Target, a mycobacterial ribonuclease HI: MTDVVVIHTDGGCRPNPGPGGWGAVLRMRQHVREMCGGEAGSTSNNRMELTAPIMALEALTRPVSVHLYTDSTYVRNGITQWVAGWERNGWLTAAKQPVKNVDLWQRLQIACARHQVEWFWVKG

Starting antibody Fv, heavy chain (HC) and light chain (LC): VH: EVQLVESGGGLVQPGGSLRLSCAASGFTVSVRVMHWVRQAPGKGLEWVASIILLLDETSYADSVKGRFTISADTSKNTAYLQMNSLRAEDTAVYYCARLRLGLLRPYGGLDYWGQGTLVTVSS VL: DIQMTQSPSSLSASVGDRVTITCRASQSIKNRLAWYQQKPGKAPKLLIYSADSLQSGVPSRFSGSRSGTDFTLTISSLQPEDFATYYCQQSYNGIGPWTFGQGTKVEIK

The site is a largely helical face of the target, bordered by strands and loops. HC CDR-H3 lies against a hydrophobic patch around target I79, V83 and W105, CDR-H2 covers I110 and R114, and the LC meets the strand at Q116. Numbering runs sequentially along each chain, and residues without a chain label are the target's.

All structures and outcomes here are computer predictions, with binding judged from the modelled interface and never measured.

## Step 1: CDR-H2 and CDR-L3

The first swaps are HC L54T/L55I and LC G94Y. HC L54 rests on R107 and I110, HC L55 on E58, I110 and R114, and LC G94 grazes P63, A113 and R114. Predicted affinity falls sharply. The tyrosine settles against A113 and R114, but both new HC side chains only brush the target, and HC I52 loses R114. Thinner CDR-H2 packing may be responsible, though no swap is isolated.

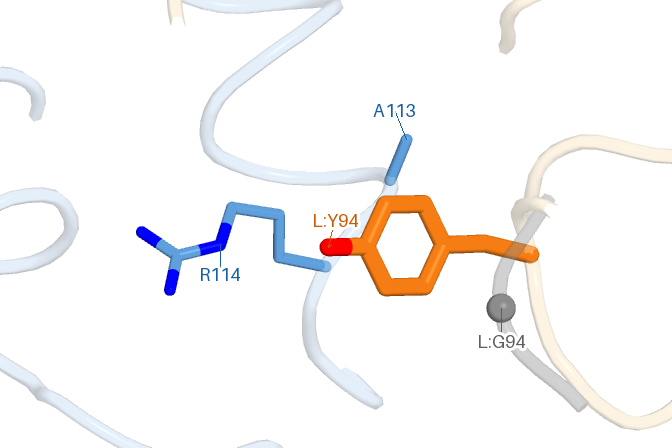
LC G94Y beside A113 and R114, with the old binder laid onto the new pose, the old side chain gray, the new orange and target residues blue. Each close-up shows one of several predicted models, with close polar atoms joined by dashes; only those that persist from model to model count as bonds in the text.

## Step 2: HC 103

HC L103H changes a leucine that nestles among I79, V83, W105, L108, Q109 and C112 and makes a backbone hydrogen bond to W119. The variant comes out far behind in the prediction, with no reliable placement on the target. A polar imidazole probably pays to shed water here without finding partners in the mostly nonpolar pocket.

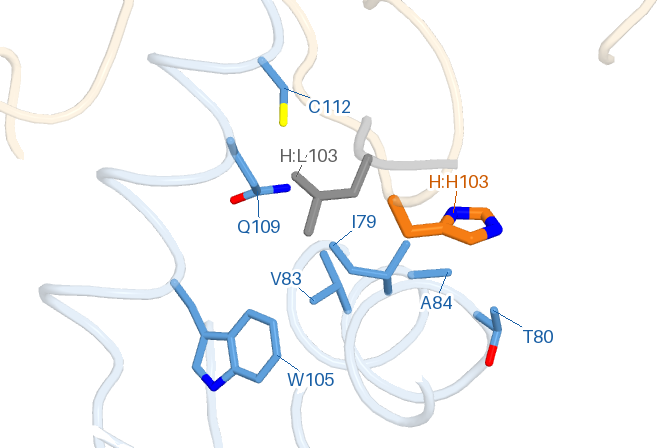
HC L103H with I79, V83, W105 and C112.

## Step 3: HC 104

Next door, HC L104 leans on I79, and the swap is L104I. The result is a predicted loss. Isoleucine keeps I79 and adds T80, so lost contacts do not explain it. Branching nearer the backbone may suit the loop less well.

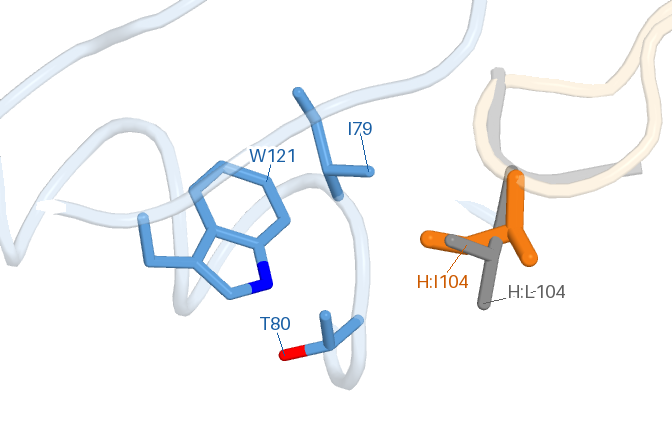
HC L104I with I79, T80 and W121.

## Step 4: CDR-H2 and HC 104

In HC I52W/E57R/L104H, the isoleucine sits against I110 and R114, the glutamate forms a salt bridge with R114, and the leucine touches I79. Predicted affinity drops steeply, and the complex cannot be modelled with confidence. Facing R114 with another positive charge is a likely liability, but the bulky tryptophan or polar histidine could also contribute.

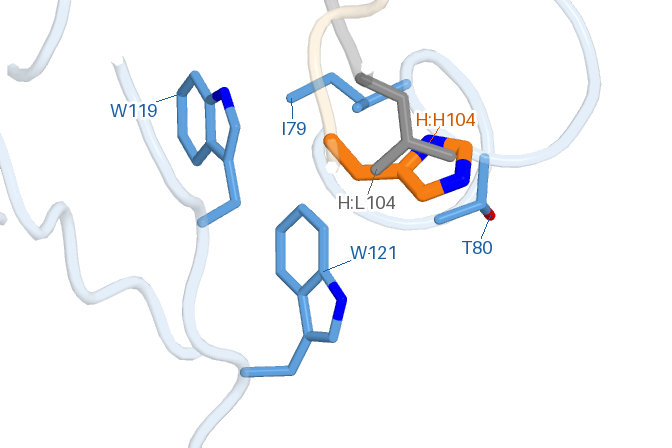
HC L104H with I79, T80, W119 and W121.

## Step 5: HC 55, 103 and 107

HC L55E/L103V/Y107K replaces the leucine lying across E58, I110 and R114, the pocket leucine, and a tyrosine that skims H115. This brings a large predicted loss and no trustworthy binding geometry. Valine may be too short for the pocket and the glutamate may repel E58, although the effects cannot be separated.

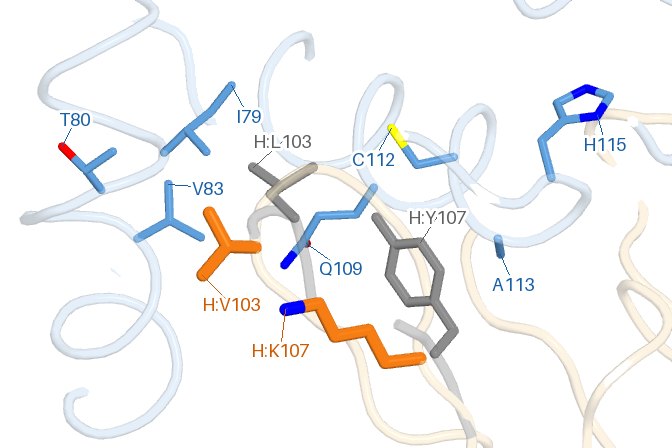
HC L103V/Y107K near I79, V83, C112 and H115, with the variant laid onto the earlier design's pose.

## Step 6: HC 33, 55 and 103

HC V33T/L55I/L103Q pairs a valine that has no steady target contact with the same two leucines. The prediction puts it far behind, again without a dependable pose. A polar amide in the pocket would echo the histidine result, though the other swaps may share the blame.

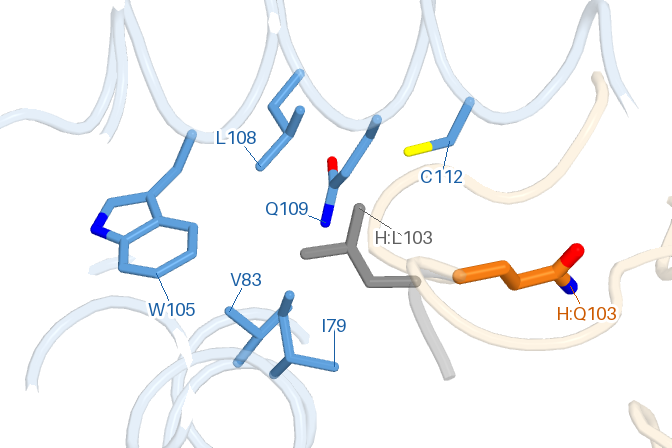
HC L103Q with I79, V83, W105 and L108.

## Step 7: CDR-H3 and CDR-L3

Here HC L99F/L104R accompanies LC G94S. HC L99 just reaches A113, HC L104 rests on I79, and LC G94 lightly meets P63, A113 and R114. Predicted affinity falls a long way. The serine hydrogen-bonds to the A113 backbone, but the phenylalanine finds no steady contact, the arginine trades I79 for T80, and HC I52 loses R114. Poorer packing plausibly outweighs the new bond.

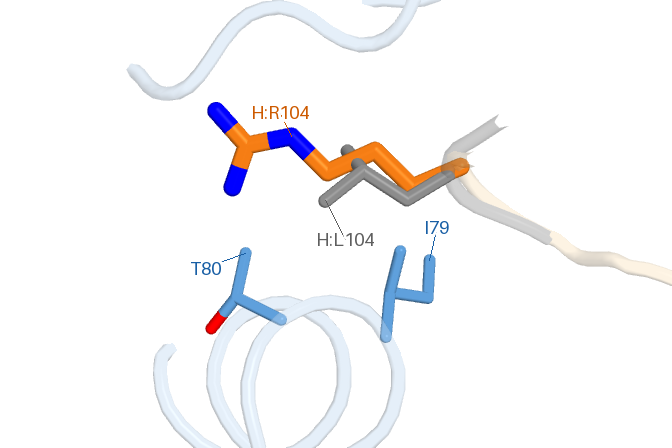
HC L104R with I79 and T80.

## Step 8: LC 56

LC S56N alters a CDR-L2 serine in glancing contact with R88. The prediction is essentially unchanged, and the starting sequence remains the working design. Asparagine meets R88 just as lightly, suggesting that this position is peripheral.

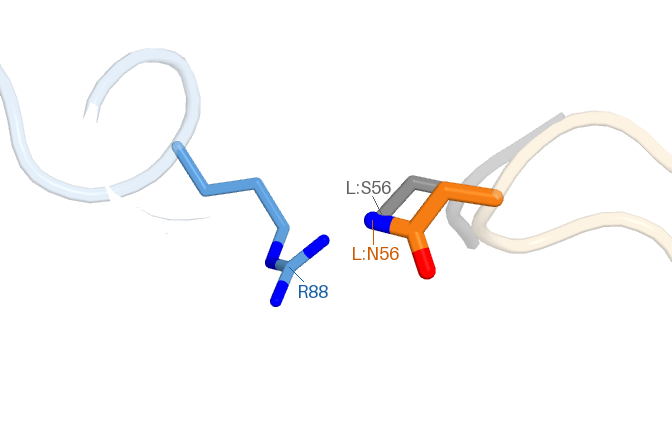
LC S56N with R88.

## Step 9: HC 33

HC V33L lengthens a CDR-H1 side chain that has no regular hold on the target. It comes out behind in the prediction. Leucine reaches I110 and A113, but HC I52 loses I110 and LC K30 loses its hydrogen bond to Q116. The added bulk seems to displace existing contacts.

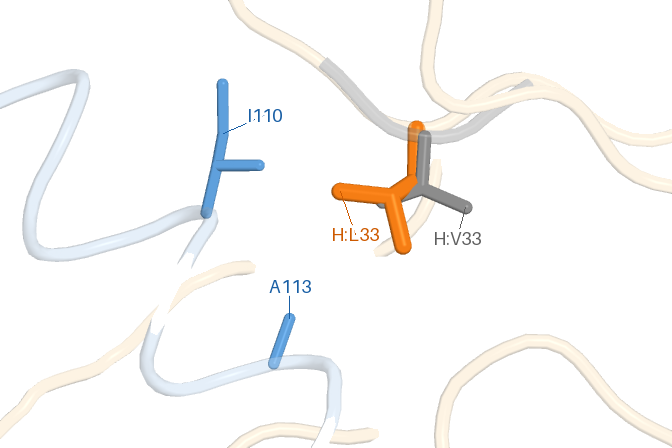
HC V33L with I110 and A113.

## Step 10: HC 54, HC 103 and LC 29

HC L54G/L103F is combined with LC I29D. HC L54 touches R107 and I110, HC L103 occupies the pocket, and LC I29 has no steady target contact. Predicted affinity rises, and this becomes the working design.

Phenylalanine meets the same pocket side chains, without the backbone bond to W119, while neither the glycine nor the aspartate engages the target steadily. HC Y107 gains a hydrogen bond to Q116 as LC K30 loses one, and LC G94 bonds backbone to backbone with A113. The larger nonpolar ring may fill the pocket better, but the credit belongs to the three swaps together.

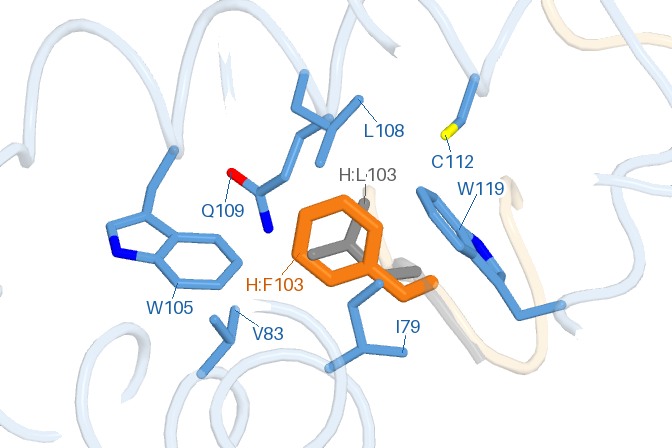
HC L103F with I79, V83, W105, L108 and C112.

## Step 11: HC 99

On this background, HC L99I reshapes the leucine that grazes A113. A large predicted loss follows. Isoleucine makes no steady target contact, and the bond from HC Y107 to Q116 disappears. These small changes hardly explain so large an effect; the leucine may help support the shape of CDR-H3.

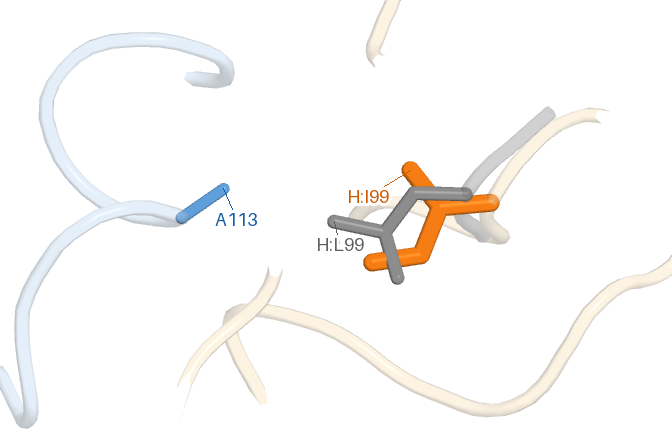
HC L99I with A113.

## Step 12: HC 107

HC Y107 now lies against A113 and Q116 and hydrogen-bonds to the latter; Y107F removes its hydroxyl. The variant comes out ahead in the prediction and takes over as the working design. The ring stays on Q116, without the bond or the A113 contact. Perhaps the bond did not repay the cost of taking the hydroxyl out of water.

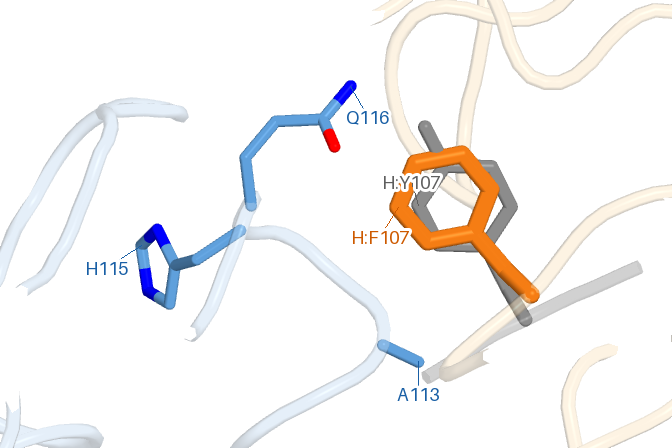
HC Y107F with A113, H115 and Q116.

## Step 13: HC 103, HC 106 and LC 92

The swaps are HC F103R/P106D and LC Y92F. HC F103 fills the pocket, HC P106 brushes C112 and H115, and LC Y92 bonds through its backbone to Q116. Predicted affinity falls heavily.

The arginine leaves the pocket for A84, the aspartate has no steady contact, and HC F107 loses Q116. LC F92 keeps its bond and touches V64 and Q116, while HC L104 picks up W105 and L108 and HC I52 regains I110. Burying a charge is costly, so arginine is the leading suspect, though losing the proline may also loosen the loop.

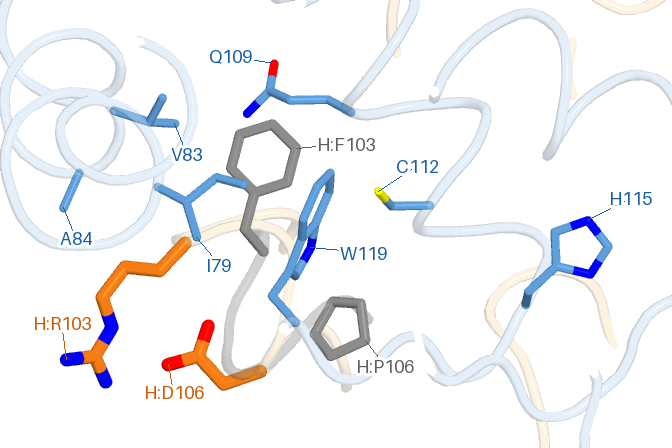
HC F103R/P106D with I79, V83, A84, C112 and H115.

## Step 14: HC 104

HC L104Y puts an aromatic ring in place of the leucine on I79. The predicted loss is large. Tyrosine lies on T80 instead, and although HC I52 gains I110, HC L55 loses E58 and LC K30 loses Q116. The ring probably fits poorly here and shifts the wider interface.

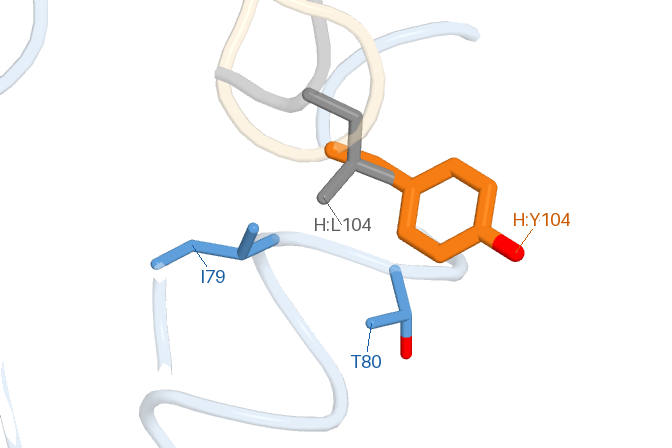
HC L104Y with I79 and T80.

## The resulting design

The best design is that of step 12, carrying HC L54G/L103F/Y107F and LC I29D. It is predicted to bind better than the start, with a confidently modelled interface.

Its sequence: VH: EVQLVESGGGLVQPGGSLRLSCAASGFTVSVRVMHWVRQAPGKGLEWVASIILGLDETSYADSVKGRFTISADTSKNTAYLQMNSLRAEDTAVYYCARLRLGFLRPFGGLDYWGQGTLVTVSS VL: DIQMTQSPSSLSASVGDRVTITCRASQSDKNRLAWYQQKPGKAPKLLIYSADSLQSGVPSRFSGSRSGTDFTLTISSLQPEDFATYYCQQSYNGIGPWTFGQGTKVEIK

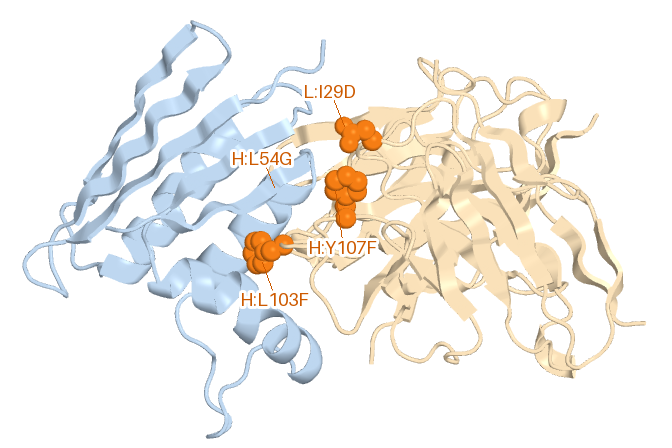
The whole final complex, with the target pale blue, the binder pale orange and side chains that differ from the start as orange spheres.

## What this target wants

The predictions favor a sizeable nonpolar side chain at HC 103, in the pocket formed by I79, V83, W105, L108, Q109 and C112. Leucine serves, and phenylalanine is present in the best design. Histidine fares badly alone, as do combinations containing valine, glutamine or arginine. Leucine is preferred at HC 104, against I79, and at HC 99, where even isoleucine brings a large predicted loss. At HC 107, phenylalanine is favored over tyrosine against Q116.

Around R114, the best model retains hydrophobic HC I52 and L55 and acidic HC E57, though none is tested alone. HC V31 and L101 cover Q106 and Q109, and the LC supplies hydrogen bonds, from LC K30, R32 and Y92 to Q116 and from the LC G94 backbone to A113.

The predictions argue against polarity or charge in the pocket, reshaping HC 99 or 104, and extra bulk at HC 33, where new contacts come at the expense of established ones.